# Antibody substitutions against a bacterial PepSY domain-containing protein

A phenylalanine flanked by two lysines marks this site on a bacterial PepSY domain-containing protein. On one side of it lies a hydrophobic patch beside a helix, and on the other a sheet rich in charged residues. The binder is an antibody Fv.

Target: MKQLVIGLALLGVASSAYAKKDCTNEPKEKWMQEAEFKKKVEAEGYKITKFKQPGTCYEIYGTNKDGKKVEIYFNPVDGSIVKEK

Starting Fv: VH: QVQLVQSGAEVKKPGSSVKVSCKASGYTFTSGKIEWVRQAPGQGLEWMGIISPYDGDTDYNQRFKGRVTITADESTSTAYMELSSLRSEDTAVYYCARMDYDYAYTIALWGQGTLVTVSS VL: DIVMTQTPLSLSVTPGQPASISCRSSQSLTNGFGQKRLHWYLQKPGQSPQLLIYEVSNRASGVPDRFSGSGSGTDFTLKISRVEAEDVGVYYCMQDLPDHDTFGQGTKLEIK

In silico complex, binder last:
Amino acid sequence: MKQLVIGLALLGVASSAYAKKDCTNEPKEKWMQEAEFKKKVEAEGYKITKFKQPGTCYEIYGTNKDGKKVEIYFNPVDGSIVKEK
Amino acid sequence: QVQLVQSGAEVKKPGSSVKVSCKASGYTFTSGKIEWVRQAPGQGLEWMGIISPYDGDTDYNQRFKGRVTITADESTSTAYMELSSLRSEDTAVYYCARMDYDYAYTIALWGQGTLVTVSS
Amino acid sequence: DIVMTQTPLSLSVTPGQPASISCRSSQSLTNGFGQKRLHWYLQKPGQSPQLLIYEVSNRASGVPDRFSGSGSGTDFTLKISRVEAEDVGVYYCMQDLPDHDTFGQGTKLEIK
């Protein structure tokens, strides 16, 4: 992830200083509502401790089904995982 | 043992820039985001922005967009906040702070603060 | 921006007496997950802010039980059941819902 972002910045795109977090190009009208998103993510075994909305992403801080701490970025349209930290 | 230690006080002229450092120790630097908050003399707290040291992602208070740049250097476990085009109203104490898992990822660990004085 | 309004802006309290600080937000601080993202900080004279209460009513480690928080929606209260000399400082409410964090303007607590 970090290496790819750095490499792409060197290929003639302005440095990532202006890039926003990208999970979808769809307008917010197409995003799951937070309650719907919560149900989907919790059904997959996550516990959500903090929720943020950076750029075009839903972000959770919490634990996975094994109780391990996670920070995950999701596509808000379909709830797919874009990035795990 | 877990701490954030900031760089020393600075005196700057209007129109210049300042870069404040925030060195983390006692924990894995990439495991938590660092926020920057300032406090003008006799005033309240104002959130400036946040960085994920894991990948360098940032978000900024729109009030500061275009003047503030937050970065992190994983090799030295240090975050930086740079404020450009300084004005006298930028005179403030600048704090870094870190989210804490044990407090529902609320900011709980604060640096000691860095006084930046902007005067002609 | 979510505006956080504290009242009063200043308190002068006789030691041993109770104190109460109100925080009102311009919109509900309950997210779509039912979490209430309202927190309280104390900044003692000459010090950095320190977390007192997170998510309305949970005391941070080491915070005496004379501090309690309550509220929901847009109205929140921090109470100190018996003020002590060490409680002097400025109290801030803060919210960390999506977009960015905002603080109340602060309530200065002094001892009479």

Every structure and binding outcome described here is computed rather than measured. Antibody residues are marked VH or VL and numbered sequentially along each chain; unmarked residues are the target's. Each variant is compared with the parent sequence, the best design up to that point.

## VL Gln35 to Tyr

Does VL Gln35 to Tyr gain or lose affinity?

It is predicted to lose a great deal. In the parent sequence, this CDR-L1 glutamine hydrogen bonds to the backbone of Ile48 and Thr49. The variant cannot be placed reliably on the target, perhaps because a rigid ring fits poorly against that strand.

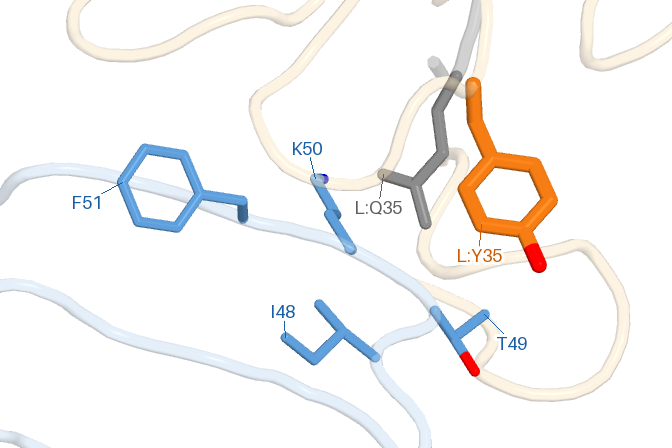
VL Gln35 to Tyr overlaid on the parent pose near Ile48 to Phe51, with the old side chain gray, the new one orange and target residues blue. Throughout, dashed lines are the polar contacts of just the one model drawn; the text goes by what most predictions agree on, which may be fewer bonds.

## VH Ala104 to Tyr

Does VH Ala104 to Tyr improve recognition of the target?

No, predicted recognition worsens sharply. The CDR-H3 alanine only grazes Thr49 and Lys50, and tyrosine leaves the binding arrangement uncertain. There may be too little room for a large side chain.

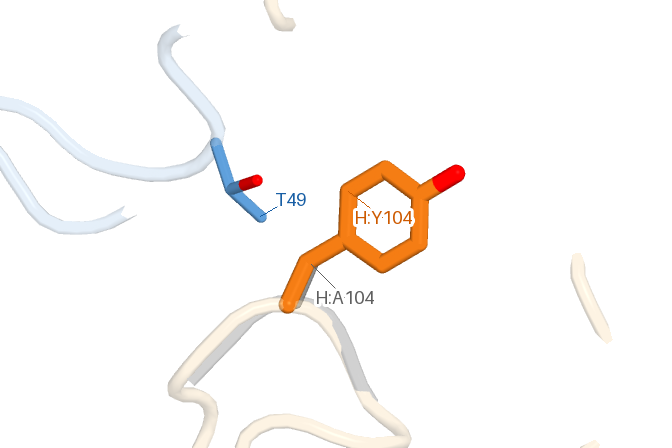
VH Ala104 to Tyr overlaid on the parent pose beside Thr49.

## VH Tyr54 to Ser, Asp55 to Ser and Ala104 to Gly

What follows from combining VH Tyr54 to Ser, VH Asp55 to Ser and VH Ala104 to Gly?

A steep decline in predicted binding, with no dependable complex. CDR-H2 gives up a ring resting on Lys85 and salt bridges to Lys83 and Lys85, while glycine may loosen CDR-H3. This variant alone cannot apportion the blame.

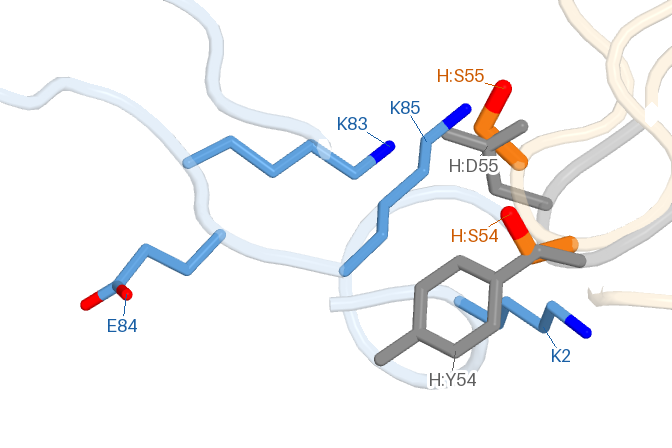
VH Tyr54 to Ser and VH Asp55 to Ser overlaid on the parent pose near Lys83, Glu84 and Lys85.

## VH Tyr54 to Ser

Does VH Tyr54 to Ser alone raise or lower affinity?

It raises predicted affinity and is carried forward. The tyrosine lies against Lys85, whereas serine makes no lasting contact, so the contacts do not explain the gain. The preceding decline probably involves one or both of the other substitutions.

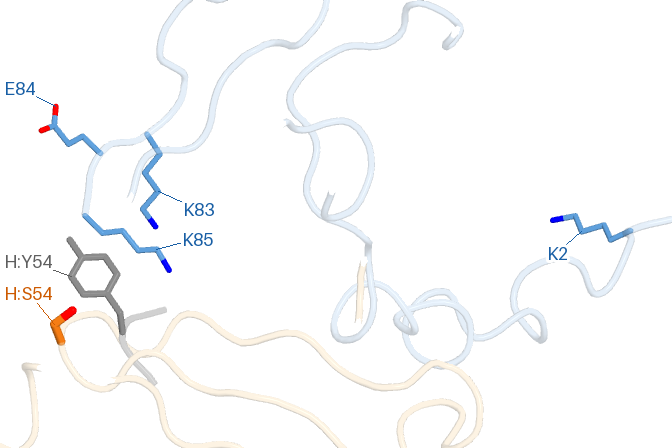
VH Tyr54 to Ser near Lys2, Lys83, Glu84 and Lys85.

## VL Asn31 to Tyr

Is the target better recognized with VL Asn31 to Tyr?

No, modelled recognition worsens. The asparagine sits against Phe51, but tyrosine finds no steady partner. Its CDR-L1 neighbors also lose hydrogen bonds to Glu34 and Thr49 and packing against Phe37, suggesting that the ring displaces the loop.

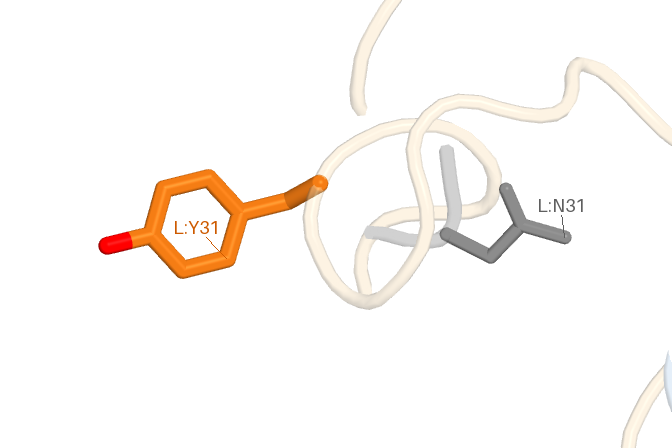
VL Asn31 to Tyr, with the parent overlaid on the variant's pose and no target residue close enough to draw.

## VH Tyr105 to Pro

What is the consequence of VH Tyr105 to Pro?

A large drop in expected binding, with no convincing placement. This CDR-H3 tyrosine lies against Thr49, Lys50 and Tyr61, and its backbone hydrogen bonds to Lys50. Proline restricts the backbone and lacks an amide hydrogen, which may disrupt that arrangement.

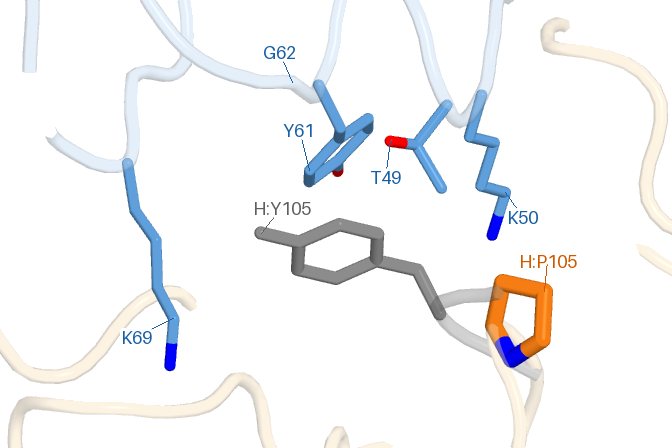
VH Tyr105 to Pro overlaid on the parent pose near Thr49, Lys50 and Tyr61.

## VL Asp99 to Ile

Is affinity gained or lost with VL Asp99 to Ile?

Neither, by prediction, so the parent sequence stays. CDR-L3 trades a salt bridge to Lys20 for a glancing contact with Lys52, and VL Asn31 leaves Phe51. New packing of VH Asp57 against Lys21 and VL Pro98 against Lys52 may compensate.

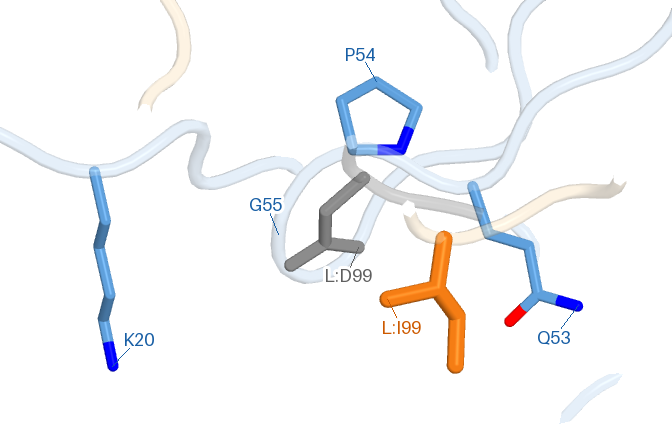
VL Asp99 to Ile near Lys20, Gln53, Pro54 and Gly55.

## VH Asp55 to Arg

Does VH Asp55 to Arg confer better recognition?

No, computed recognition is far worse, and no trustworthy complex emerges. The aspartate pairs with both Lys83 and Lys85. Arginine removes those salt bridges and would probably be repelled by the two positive charges.

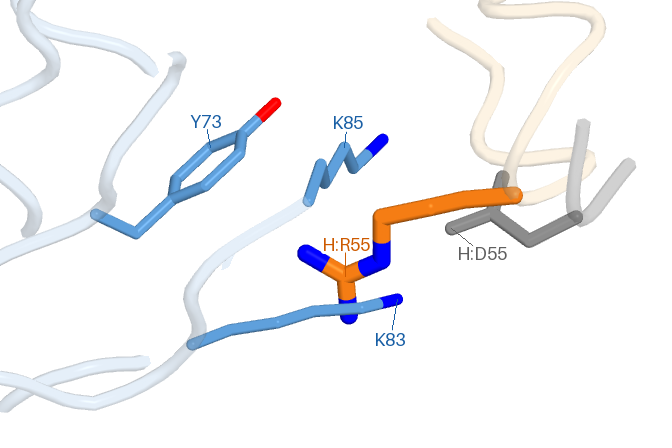
VH Asp55 to Arg overlaid on the parent pose near Tyr73, Lys83 and Lys85.

## VH Lys33 to Asn, VH Tyr101 to Glu and VL Asn31 to Lys

How does binding respond to VH Lys33 to Asn, VH Tyr101 to Glu and VL Asn31 to Lys together?

It is predicted to fall steeply, leaving the Fv's position unresolved. In the parent, VH Lys33 forms salt bridges with Glu59 and Glu71 and hydrogen bonds to Tyr61, VH Tyr101 rests on Lys69, and VL Asn31 meets Phe51. Losing the salt bridges is a plausible cause, though it is not isolated.

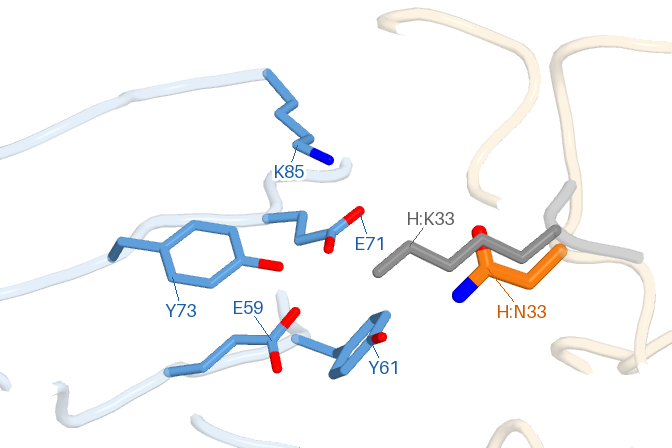
VH Lys33 to Asn overlaid on the parent pose near Glu59, Tyr61 and Glu71.

## VH Tyr105 to Glu

Does affinity rise or fall with VH Tyr105 to Glu?

Predicted affinity stays about level, and the substitution is not kept. Glutamate retains the backbone hydrogen bond and still lies against Lys50 and Tyr61, while VH Tyr101 takes up contact with Thr49. Set beside proline, this suggests that backbone geometry matters more than the ring.

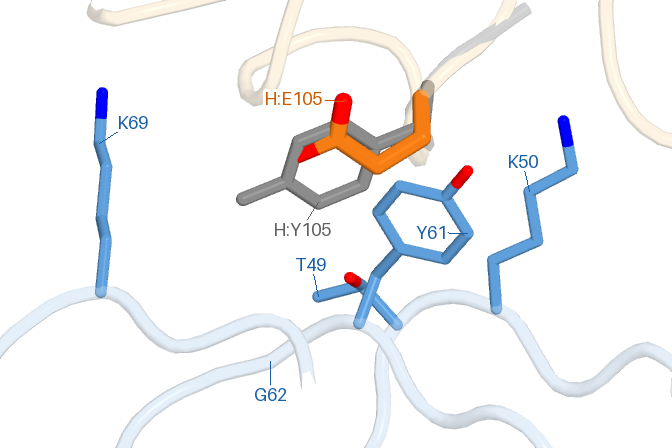
VH Tyr105 to Glu near Thr49, Lys50 and Tyr61.

## VL Asn31 to Asp

Does recognition benefit from VL Asn31 to Asp?

No, it is modelled as essentially unchanged, and the parent sequence stands. Aspartate loses the Phe51 contact and sits near the like charge of Glu34. Its similarity in size to asparagine may explain why it is tolerated better than tyrosine.

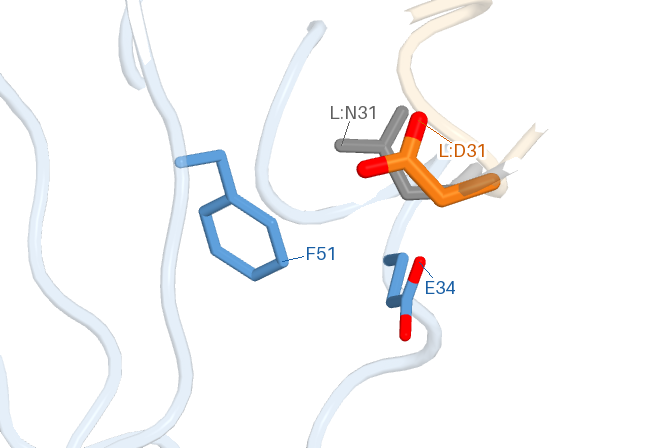
VL Asn31 to Asp near Glu34 and Phe51.

## VH Ala104 to Ser

What effect does VH Ala104 to Ser have on binding?

Practically none is predicted, so alanine remains. Serine brushes Thr49 and Lys50 just as alanine does, consistent with a space suited to small residues.

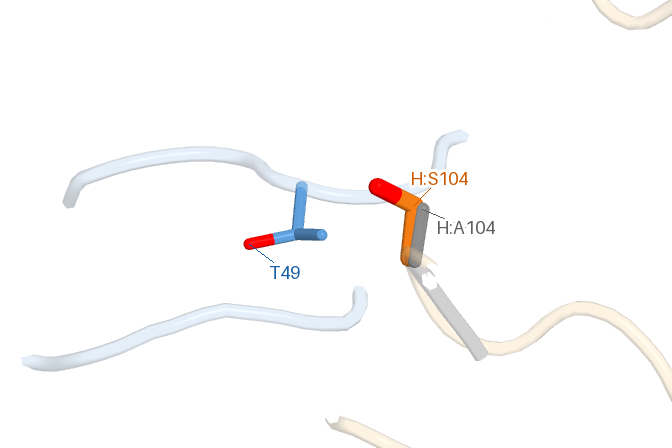
VH Ala104 to Ser beside Thr49.

## VH Tyr101 to Asp, VL Phe33 to Tyr and VL Asp99 to Ser

Do VH Tyr101 to Asp, VL Phe33 to Tyr and VL Asp99 to Ser together add or cost affinity?

They cost predicted affinity. VH Asp101 gains a salt bridge to Lys69, but VL Ser99 cannot keep the one to Lys20. VL Phe33 nestles among Glu34, Phe37, Lys38, Ile48 and Phe51, whereas tyrosine keeps only Lys38 and Ile48. Its hydroxyl may suit this largely hydrophobic patch poorly, although the three effects cannot be separated.

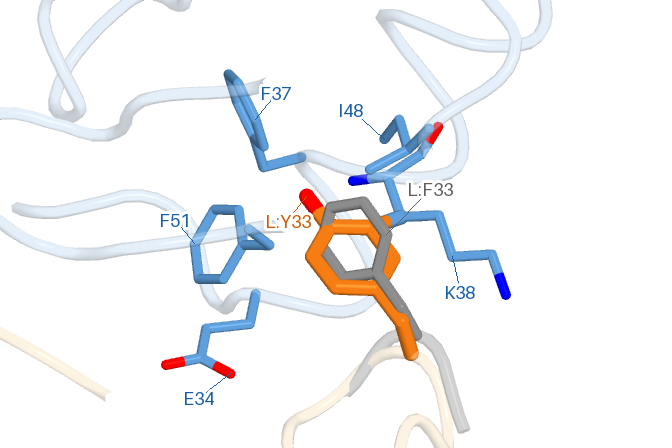
VL Phe33 to Tyr near Glu34, Phe37, Lys38, Ile48 and Phe51.

## VH Ser31 to Asp

Does VH Ser31 to Asp improve recognition?

Yes, predicted recognition improves, and this becomes the parent sequence. The CDR-H1 serine has no stable partner, while aspartate forms a salt bridge with Lys69, a likely source of the gain. The CDR-H2 aspartates also add packing against Lys21, Lys83 and Lys85, though VL Gln35 loses its hydrogen bond to Ile48.

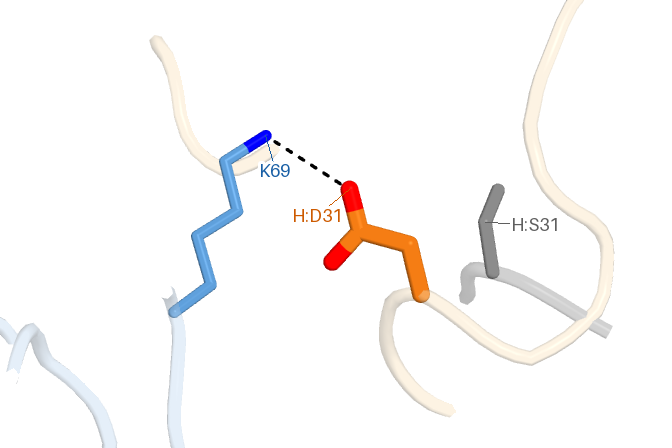
VH Ser31 to Asp beside Lys69.

## VH Asp31 to Thr, Asp55 to Thr and Thr58 to Gln

What comes of combining VH Asp31 to Thr, VH Asp55 to Thr and VH Thr58 to Gln?

A severe decline in computed binding, with no reliable arrangement. The aspartates that pair with Lys69, Lys83 and Lys85 are replaced, as is the threonine whose backbone bonds to Lys21. The lost negative charge is a reasonable suspect, but no substitution is tested alone.

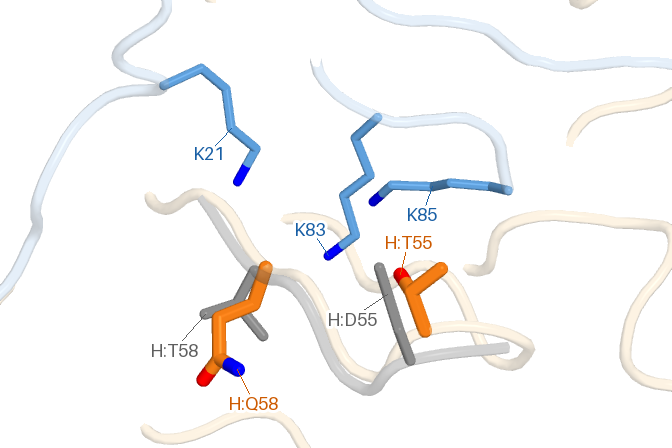
VH Asp55 to Thr and VH Thr58 to Gln overlaid on the parent pose near Lys21, Lys83 and Lys85.

## VL Asn31 to Asp, Gln35 to Lys and Pro98 to His

Does a variant with VL Asn31 to Asp, VL Gln35 to Lys and VL Pro98 to His gain or lose affinity?

It gains predicted affinity, and all three are kept. VL Asp31 stays against Phe51 without asparagine's hydrogen bond, VL Lys35 gives up glutamine's bonds to Thr49 and Phe51, and VL His98 merely skims Gln53. These local changes do not explain the gain. It may arise elsewhere: although some VH packing is lost, VL Phe33 reaches Val41, VL Asp96 settles against Lys50 and VH Asp57 pairs with Lys83. No single substitution can take the credit.

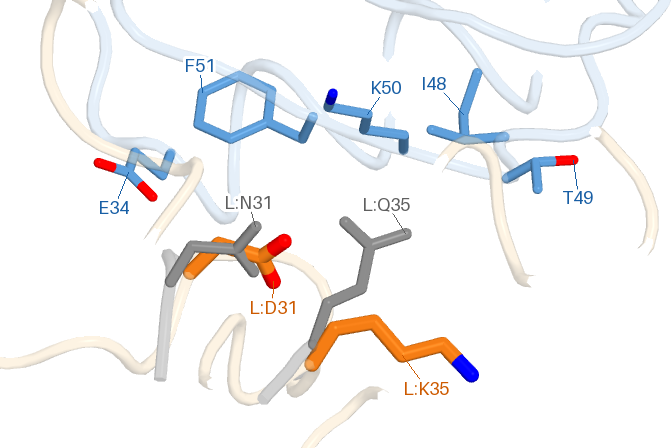
VL Asn31 to Asp and VL Gln35 to Lys near Glu34 and Ile48 to Phe51.

## The resulting design

The best design carries VH Ser31 to Asp, VH Tyr54 to Ser, VL Asn31 to Asp, VL Gln35 to Lys and VL Pro98 to His. Its interface is modelled with confidence, and its predicted binding is far better than that of the starting Fv.

Final Fv: VH: QVQLVQSGAEVKKPGSSVKVSCKASGYTFTDGKIEWVRQAPGQGLEWMGIISPSDGDTDYNQRFKGRVTITADESTSTAYMELSSLRSEDTAVYYCARMDYDYAYTIALWGQGTLVTVSS VL: DIVMTQTPLSLSVTPGQPASISCRSSQSLTDGFGKKRLHWYLQKPGQSPQLLIYEVSNRASGVPDRFSGSGSGTDFTLKISRVEAEDVGVYYCMQDLHDHDTFGQGTKLEIK

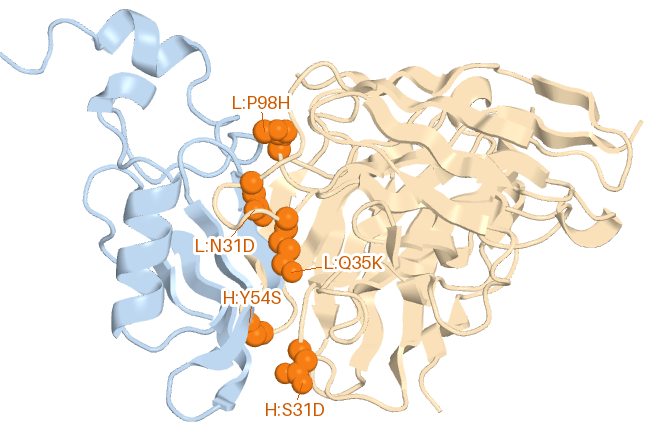
The whole final complex, with the target pale blue, the binder pale orange and side chains that differ from the start as orange spheres.

## What does this target want from a binder?

The predictions favor acidic side chains facing the target's lysines: VH Asp55 and VH Asp57 at Lys83 and Lys85, VL Asp96 at Lys50, and VL Asp101 at Lys52. VH Asp31 is also favored, although its bridge to Lys69 is not evident in the final complex. VH Lys33 supplies the opposite charge for Glu59 and Glu71.

They also favor phenylalanine at VL 33 for the patch around Phe51, a small residue at VH 104, and a residue at VH 105 that keeps the backbone bond to Lys50 and the packing against Tyr61. Serine is preferred to tyrosine at VH 54.

They argue against tyrosine at VL 31, VL 35 or VH 104, proline at VH 105, and arginine in place of VH Asp55.